# A minibinder against the OCT domain of rice OBGC1

The target was the OCT domain of the probable GTP-binding protein OBGC1, a chloroplast protein from Oryza sativa subsp. japonica. Its binding site combined an exposed β-strand edge, a largely hydrophobic groove between strands and helices, and a pair of glutamates in and beside a loop.

Target sequence: ERRAPMNEFEIFHDKGTNTWNVVGAGIERFVQMTNWQYSESLKRFQHALEACGVNKTLIKRGVKEGDTVVVGEMEMVWTD

Starting binder, 81 residues: GFKLPPGWQYSFIKTQELKAKYGDAYYDPKAQKMLNKYRIKLRKLVKTASSEEIMKFIDDFIIKFDKLLKKLYKKLKKENQ

In silico complex, binder last:
């Protein structure tokens, strides 16, 4: 069966809470399959997000320092 | 780039441990509503609270969430038997 690639994602901005929701089946699968007990897992995930275009898209959409970014079930904060 | 505020990695790890423990019960609408409300409160709390207050809030939630998931898990096992 076909598995969705990580670069097929959508971003939804909730202006009321300054929250960005990054949604994609490939990204969610990556989050679900990752063992987050390893310290390197977060860095690897962040590099994967940048490589698949998430960072660039957030910047184009106007993300600001301190905004919450939710990717799968992982919540992070944007920093310039 | 991305960063994790104090306690957020801990929160994620603990909730994912419960997800693994309770399987499909984690996705029950009641469990998801509780989890969503928790996440909203945590996002606000990290802006004003001390690290100690944040960790206490997380630990208290995990206790409650575990109890709810346990009940939902037992219900699912009975329905499947």

All structures and outcomes described here came from computation, and none from experiment.

In the starting model, the binder's first three residues formed a short strand paired with target Val77 and Thr79, while binder Phe2 and Leu4 lay in the groove. Two binder helices and the loop between them supplied the side chains around target Glu73 and Glu75. Each variant was made from the running best, initially this design, and compared with it.

## The surroundings of target Glu73 and Glu75

With leucine in place of Phe12, in its first helix, the binder was predicted to bind more weakly. The phenylalanine had rested against target Trp36, Glu73 and Met74, whereas leucine reached only Trp36 and Met74. Binder Gln16 and Lys19 also lost their bonds to Glu73, although Gln16 picked up a contact with Trp36. The larger ring may have helped to position the glutamate for its polar partners.

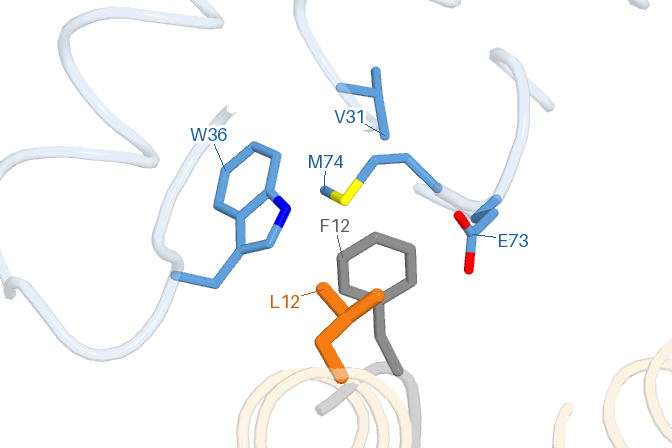
Leucine (orange) in place of binder Phe12 (gray), with target Val31, Trp36, Glu73 and Met74 in blue. The close-ups each come from a single predicted structure, whose polar contacts are dashed; the description keeps to bonds found in a majority of the models.

Arginine in place of Gln32, in the binder's second helix, left predicted binding about the same. The glutamine had made no lasting contact, and the arginine formed a salt bridge with target Glu73. Meanwhile, binder Lys19 lost its own bridge to that residue, and Leu4 lost contact with target Met74. A new partner for an already well-attended glutamate seemed to add little, and the mutation was not kept.

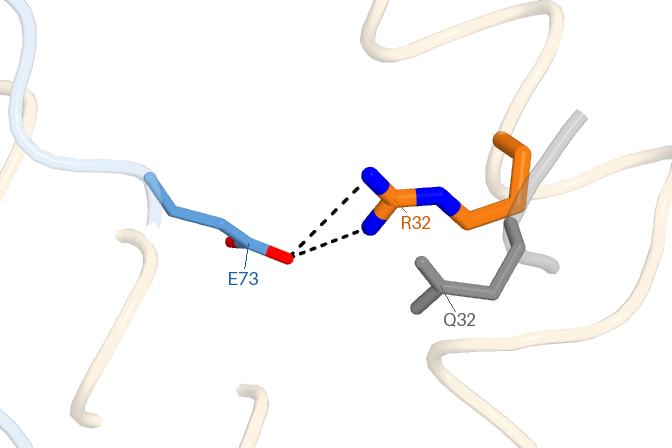
Arginine in place of binder Gln32, shown with target Glu73.

A variant with glutamate in place of Arg39, further along that helix, was predicted to bind much more weakly. The arginine had bridged both target Glu73 and Glu75, and after the mutation the binder could not be placed with confidence. Repulsion from a third carboxylate beside the target's two was a likely cause.

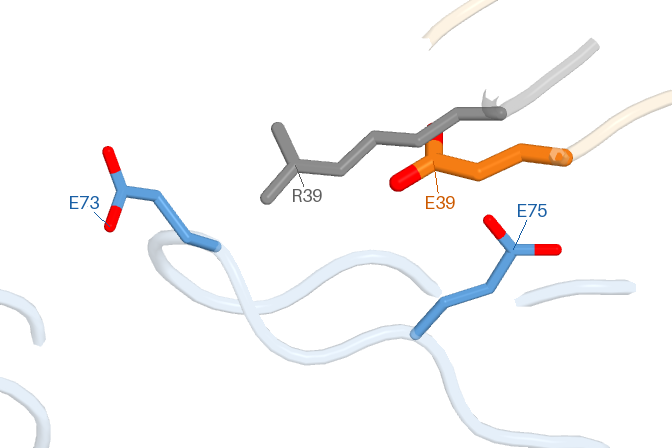
Glutamate in place of binder Arg39, with target Glu73 and Glu75.

Glutamate in place of Lys19, in the first helix, also gave a binder predicted to bind far more weakly. The lysine had paired with target Glu73. No reliable arrangement of the new complex emerged, so its contacts could not be read, but the result again suggested that this acidic patch disfavored nearby negative charge.

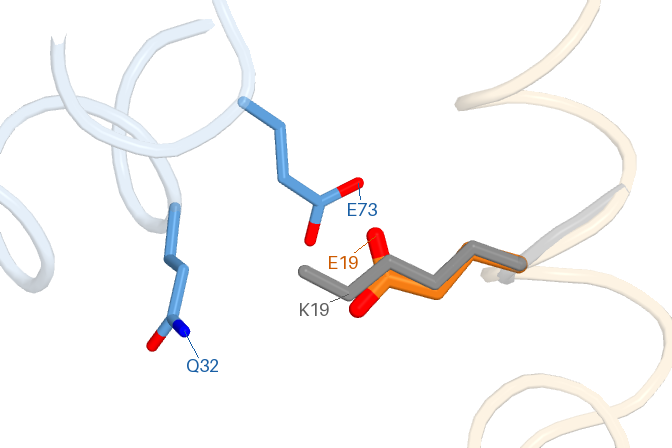
Glutamate in place of binder Lys19, with the variant superimposed on the earlier design's pose and target Gln32 and Glu73 drawn.

With lysine in place of Arg43, in the second helix, the binder was expected to bind more weakly. Both side chains formed a salt bridge with target Glu75, so the contacts did not explain the difference. Arginine's flat guanidinium group can engage a carboxylate through paired hydrogen bonds, which may have mattered here.

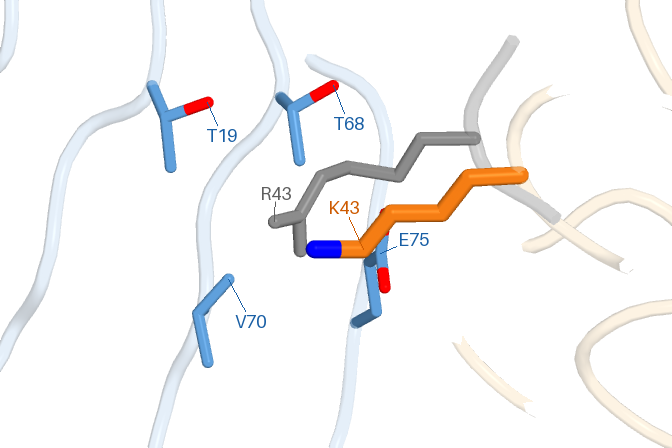
Lysine in place of binder Arg43, with target Thr19, Thr68, Val70 and Glu75.

Alanine in place of Gly1, at the tip of the binder's strand, together with asparagine in place of Arg39, produced a variant predicted to bind more weakly. Gly1 had shared a backbone hydrogen bond with target Thr79, and Arg39 had held the two glutamates, but the variant's position on the target was uncertain. Losing the positive charge was a plausible cause, though the two mutations could not be separated. The starting design remained the running best.

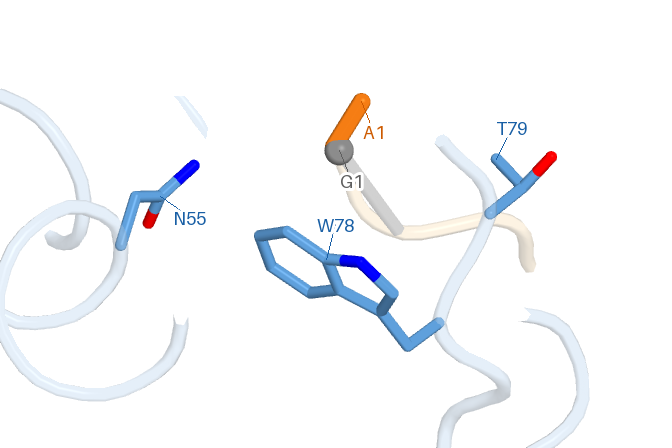
Alanine in place of binder Gly1, with target Asn55, Trp78 and Thr79.

## The hydrophobic groove and its rim

Valine in place of Leu4, in the loop after the binder's strand, gave a variant predicted to bind much more tightly, and it became the running best. Valine touched the same target residues as leucine, namely Leu42, Met74 and Met76, so the contacts offered no explanation. One possibility was that a β-branched side chain, which favors an extended backbone, steadied the segment leaving the paired strand.

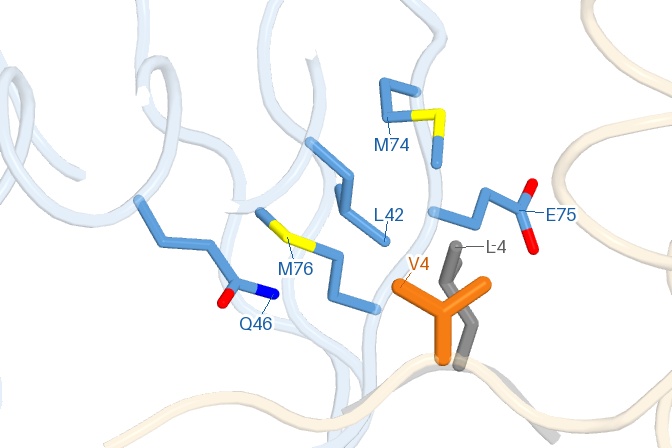
Valine in place of binder Leu4, with target Leu42, Gln46, Met74, Glu75 and Met76.

With lysine in place of Ile13, in the first helix, the binder was predicted to bind far more weakly. In the running best, the isoleucine lay against target Trp36 and Gln37, and lysine retained only Gln37. Binder Gln9 also lost its hydrogen bond to the Trp36 backbone, Val4 its contact with target Met74, and Arg39 its bridge to target Glu75. A hydrophobic partner for the tryptophan probably helped to seat the helix, with effects across the interface.

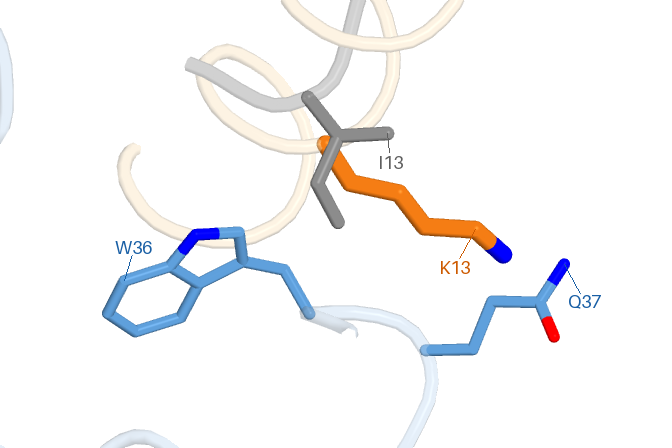
Lysine in place of binder Ile13, with target Trp36 and Gln37.

The next variant combined leucine in place of Trp8, in the first helix, with lysine in place of Asp24, in the following loop, and was predicted to bind more tightly. The tryptophan had covered target Glu75, Met76 and Val77, while leucine touched only Glu75. Neither residue at binder position 24 made a persistent contact. Leucine may have fitted more easily, or the added positive charge may have suited the acidic patch from a distance, but neither mutation was tested alone. Both joined Val4 in the running best.

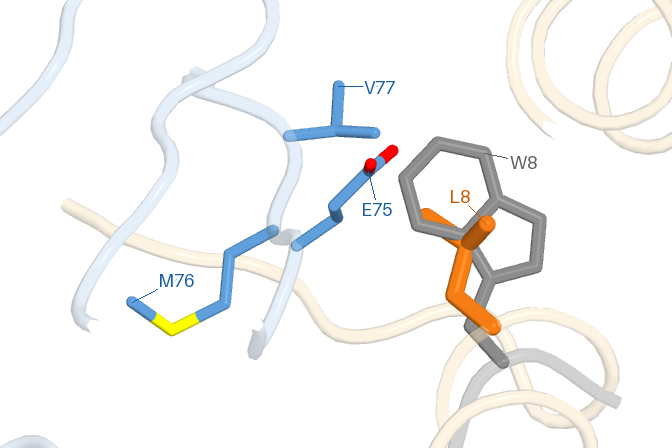
Leucine in place of binder Trp8, with target Glu75, Met76 and Val77.

Carrying glutamate in place of Phe2 and arginine in place of Lys3, both in its strand, the binder was expected to bind much more weakly. The phenylalanine had sat among target Gln46, Leu49, Asn55, Leu58, Val69, Met76 and Trp78. Glutamate made hydrogen bonds to Asn55 and, through its backbone, to Gln46, but no longer reached Leu58 or Val69. Arginine preserved the backbone pairing with target Val77 and added a contact with Thr79. A charge in the hydrophobic pocket seemed the likelier cost, although the pair left that unproven.

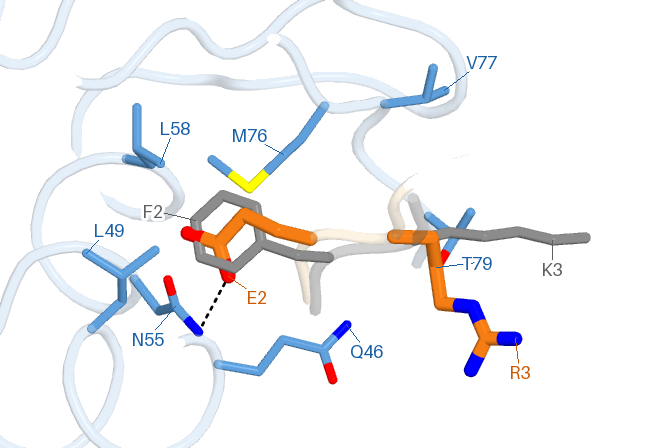
Glutamate in place of binder Phe2 and arginine in place of Lys3, with target Gln46, Leu49, Asn55, Leu58, Met76, Val77 and Thr79.

Methionine in place of Phe2 made little difference to predicted binding. It retained the hydrophobic contacts with target Leu49, Leu58, Val69, Met76 and Trp78, and hydrogen-bonded to Gln46 through its backbone. Binder Gly1 and Lys3 gained contacts with target Thr79, as Leu8 did with Met76. The pocket apparently accepted a large nonpolar side chain with or without a ring. The running best kept phenylalanine.

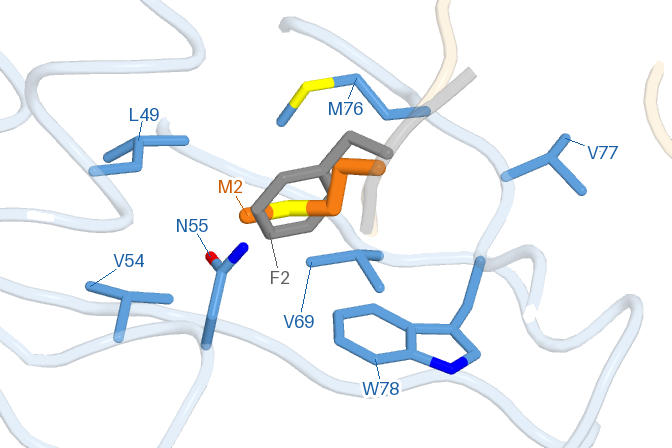
Methionine in place of binder Phe2, with target Leu49, Val54, Asn55, Val69, Met76, Val77 and Trp78.

With isoleucine in place of Val4, the binder was predicted to bind more tightly, and the mutation was carried forward. Valine had by then been touching only target Met74 and Met76. Isoleucine reached Leu42 and Gln46 as well, and the backbone of binder Phe2 regained a hydrogen bond to Gln46. Since the equally large leucine had fared worse than valine, the advantage probably came from combining β-branching with extra reach.

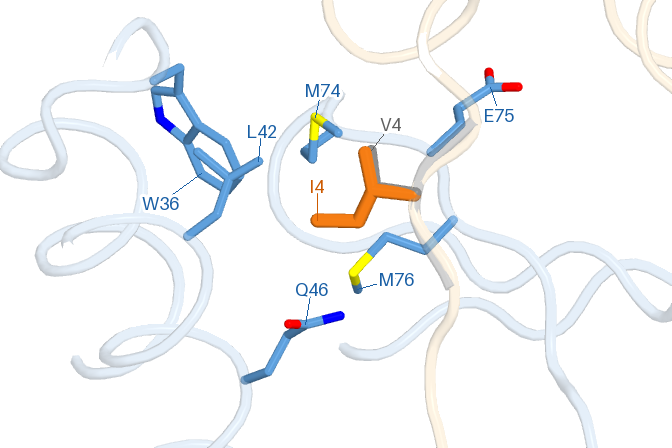
Isoleucine in place of binder Val4, with target Trp36, Leu42, Gln46, Met74, Glu75 and Met76.

## The binder's central loop and second helix

Serine in place of Asp28, in the loop between the binder's helices, left predicted binding essentially unchanged and was not retained. Neither side chain engaged the target consistently, and removing a negative charge at this spot brought no evident benefit.

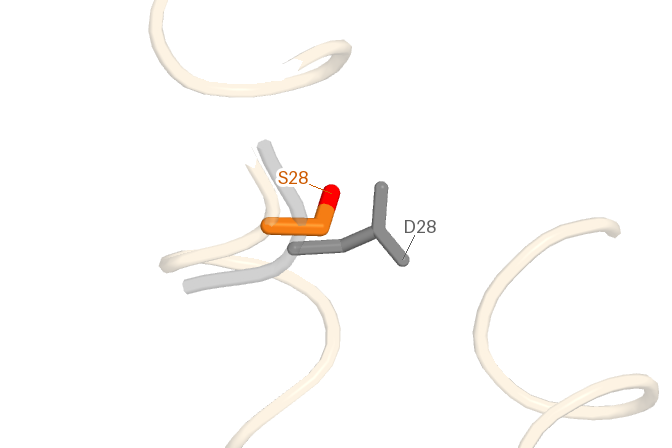
Serine in place of binder Asp28, with no target residue near enough to be drawn.

Tyrosine in place of Arg39 yielded a binder predicted to bind more weakly. In the running best, the arginine formed a salt bridge with target Glu73, whereas tyrosine simply leaned against Glu75. Taken with the earlier glutamate and asparagine variants, this suggested that the position called for positive charge, for which bulk was no substitute.

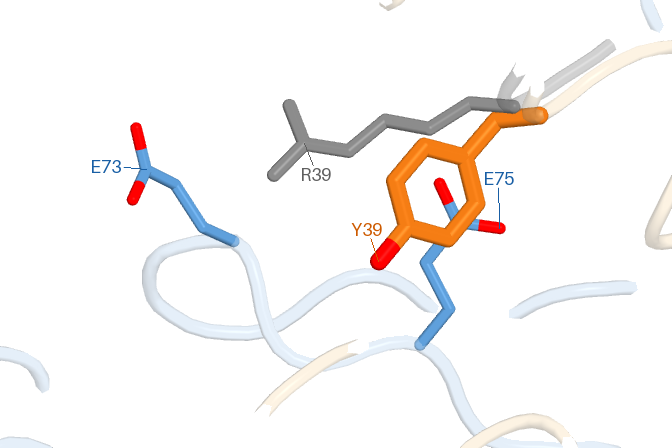
Tyrosine in place of binder Arg39, with target Glu73 and Glu75.

## The paired strands

A variant with asparagine in place of Lys3 and arginine in place of Gln32 was predicted to bind about as tightly as the running best. Asparagine maintained the backbone pairing with target Val77, arginine again bridged to target Glu73, and binder Gly1 gained a hydrogen bond to target Thr79. As before, an added salt bridge came with no clear gain, and neither mutation was kept.

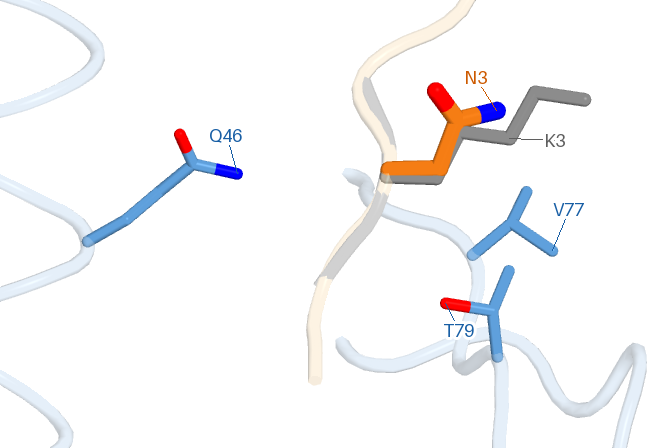
Asparagine in place of binder Lys3, with target Gln46, Val77 and Thr79.

Predicted binding also held level with asparagine in place of Gly1. The binder's backbone hydrogen bond to target Thr79 persisted, and the new side chain rested on that same residue. The position seemed to contribute mainly through its backbone, and glycine stayed.

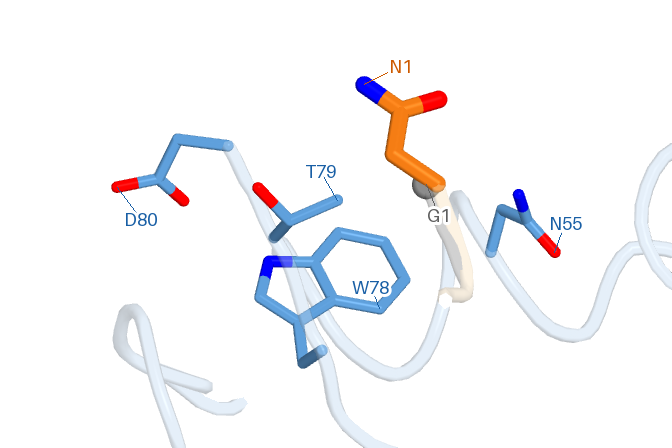
Asparagine in place of binder Gly1, with target Asn55, Trp78, Thr79 and Asp80.

## The interface as a whole

The best design overall carried isoleucine in place of Leu4, leucine in place of Trp8 and lysine in place of Asp24. Its interface was modelled with confidence, and it was predicted to bind much more tightly than the starting design.

Final binder: GFKIPPGLQYSFIKTQELKAKYGKAYYDPKAQKMLNKYRIKLRKLVKTASSEEIMKFIDDFIIKFDKLLKKLYKKLKKENQ

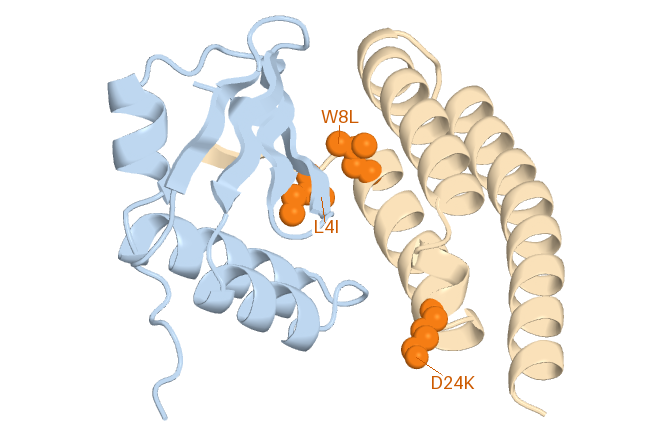
The final complex, with the target in pale blue, the binder in pale orange and the side chains that differ from the start as orange spheres.

The predictions favored a binder that paired a short strand with target Val77 and Thr79, with some freedom in the side chains at binder positions 1 and 3. In the groove, they favored phenylalanine or methionine at position 2 and a β-branched residue, preferably isoleucine, at position 4. Binder Phe12 and Ile13 were the preferred hydrophobic partners for target Trp36, while Leu8 and Lys24 were supported only as a pair.

Around target Glu73 and Glu75, the predictions favored lysine at binder position 19 and arginines at 39 and 43, with no clear reward for another at 32. They argued against shrinking position 12, putting lysine at 13 or 43, removing the charge at 39 and, probably, burying a charge at 2. Acidic side chains facing the target's two glutamates were among the clearest things to avoid.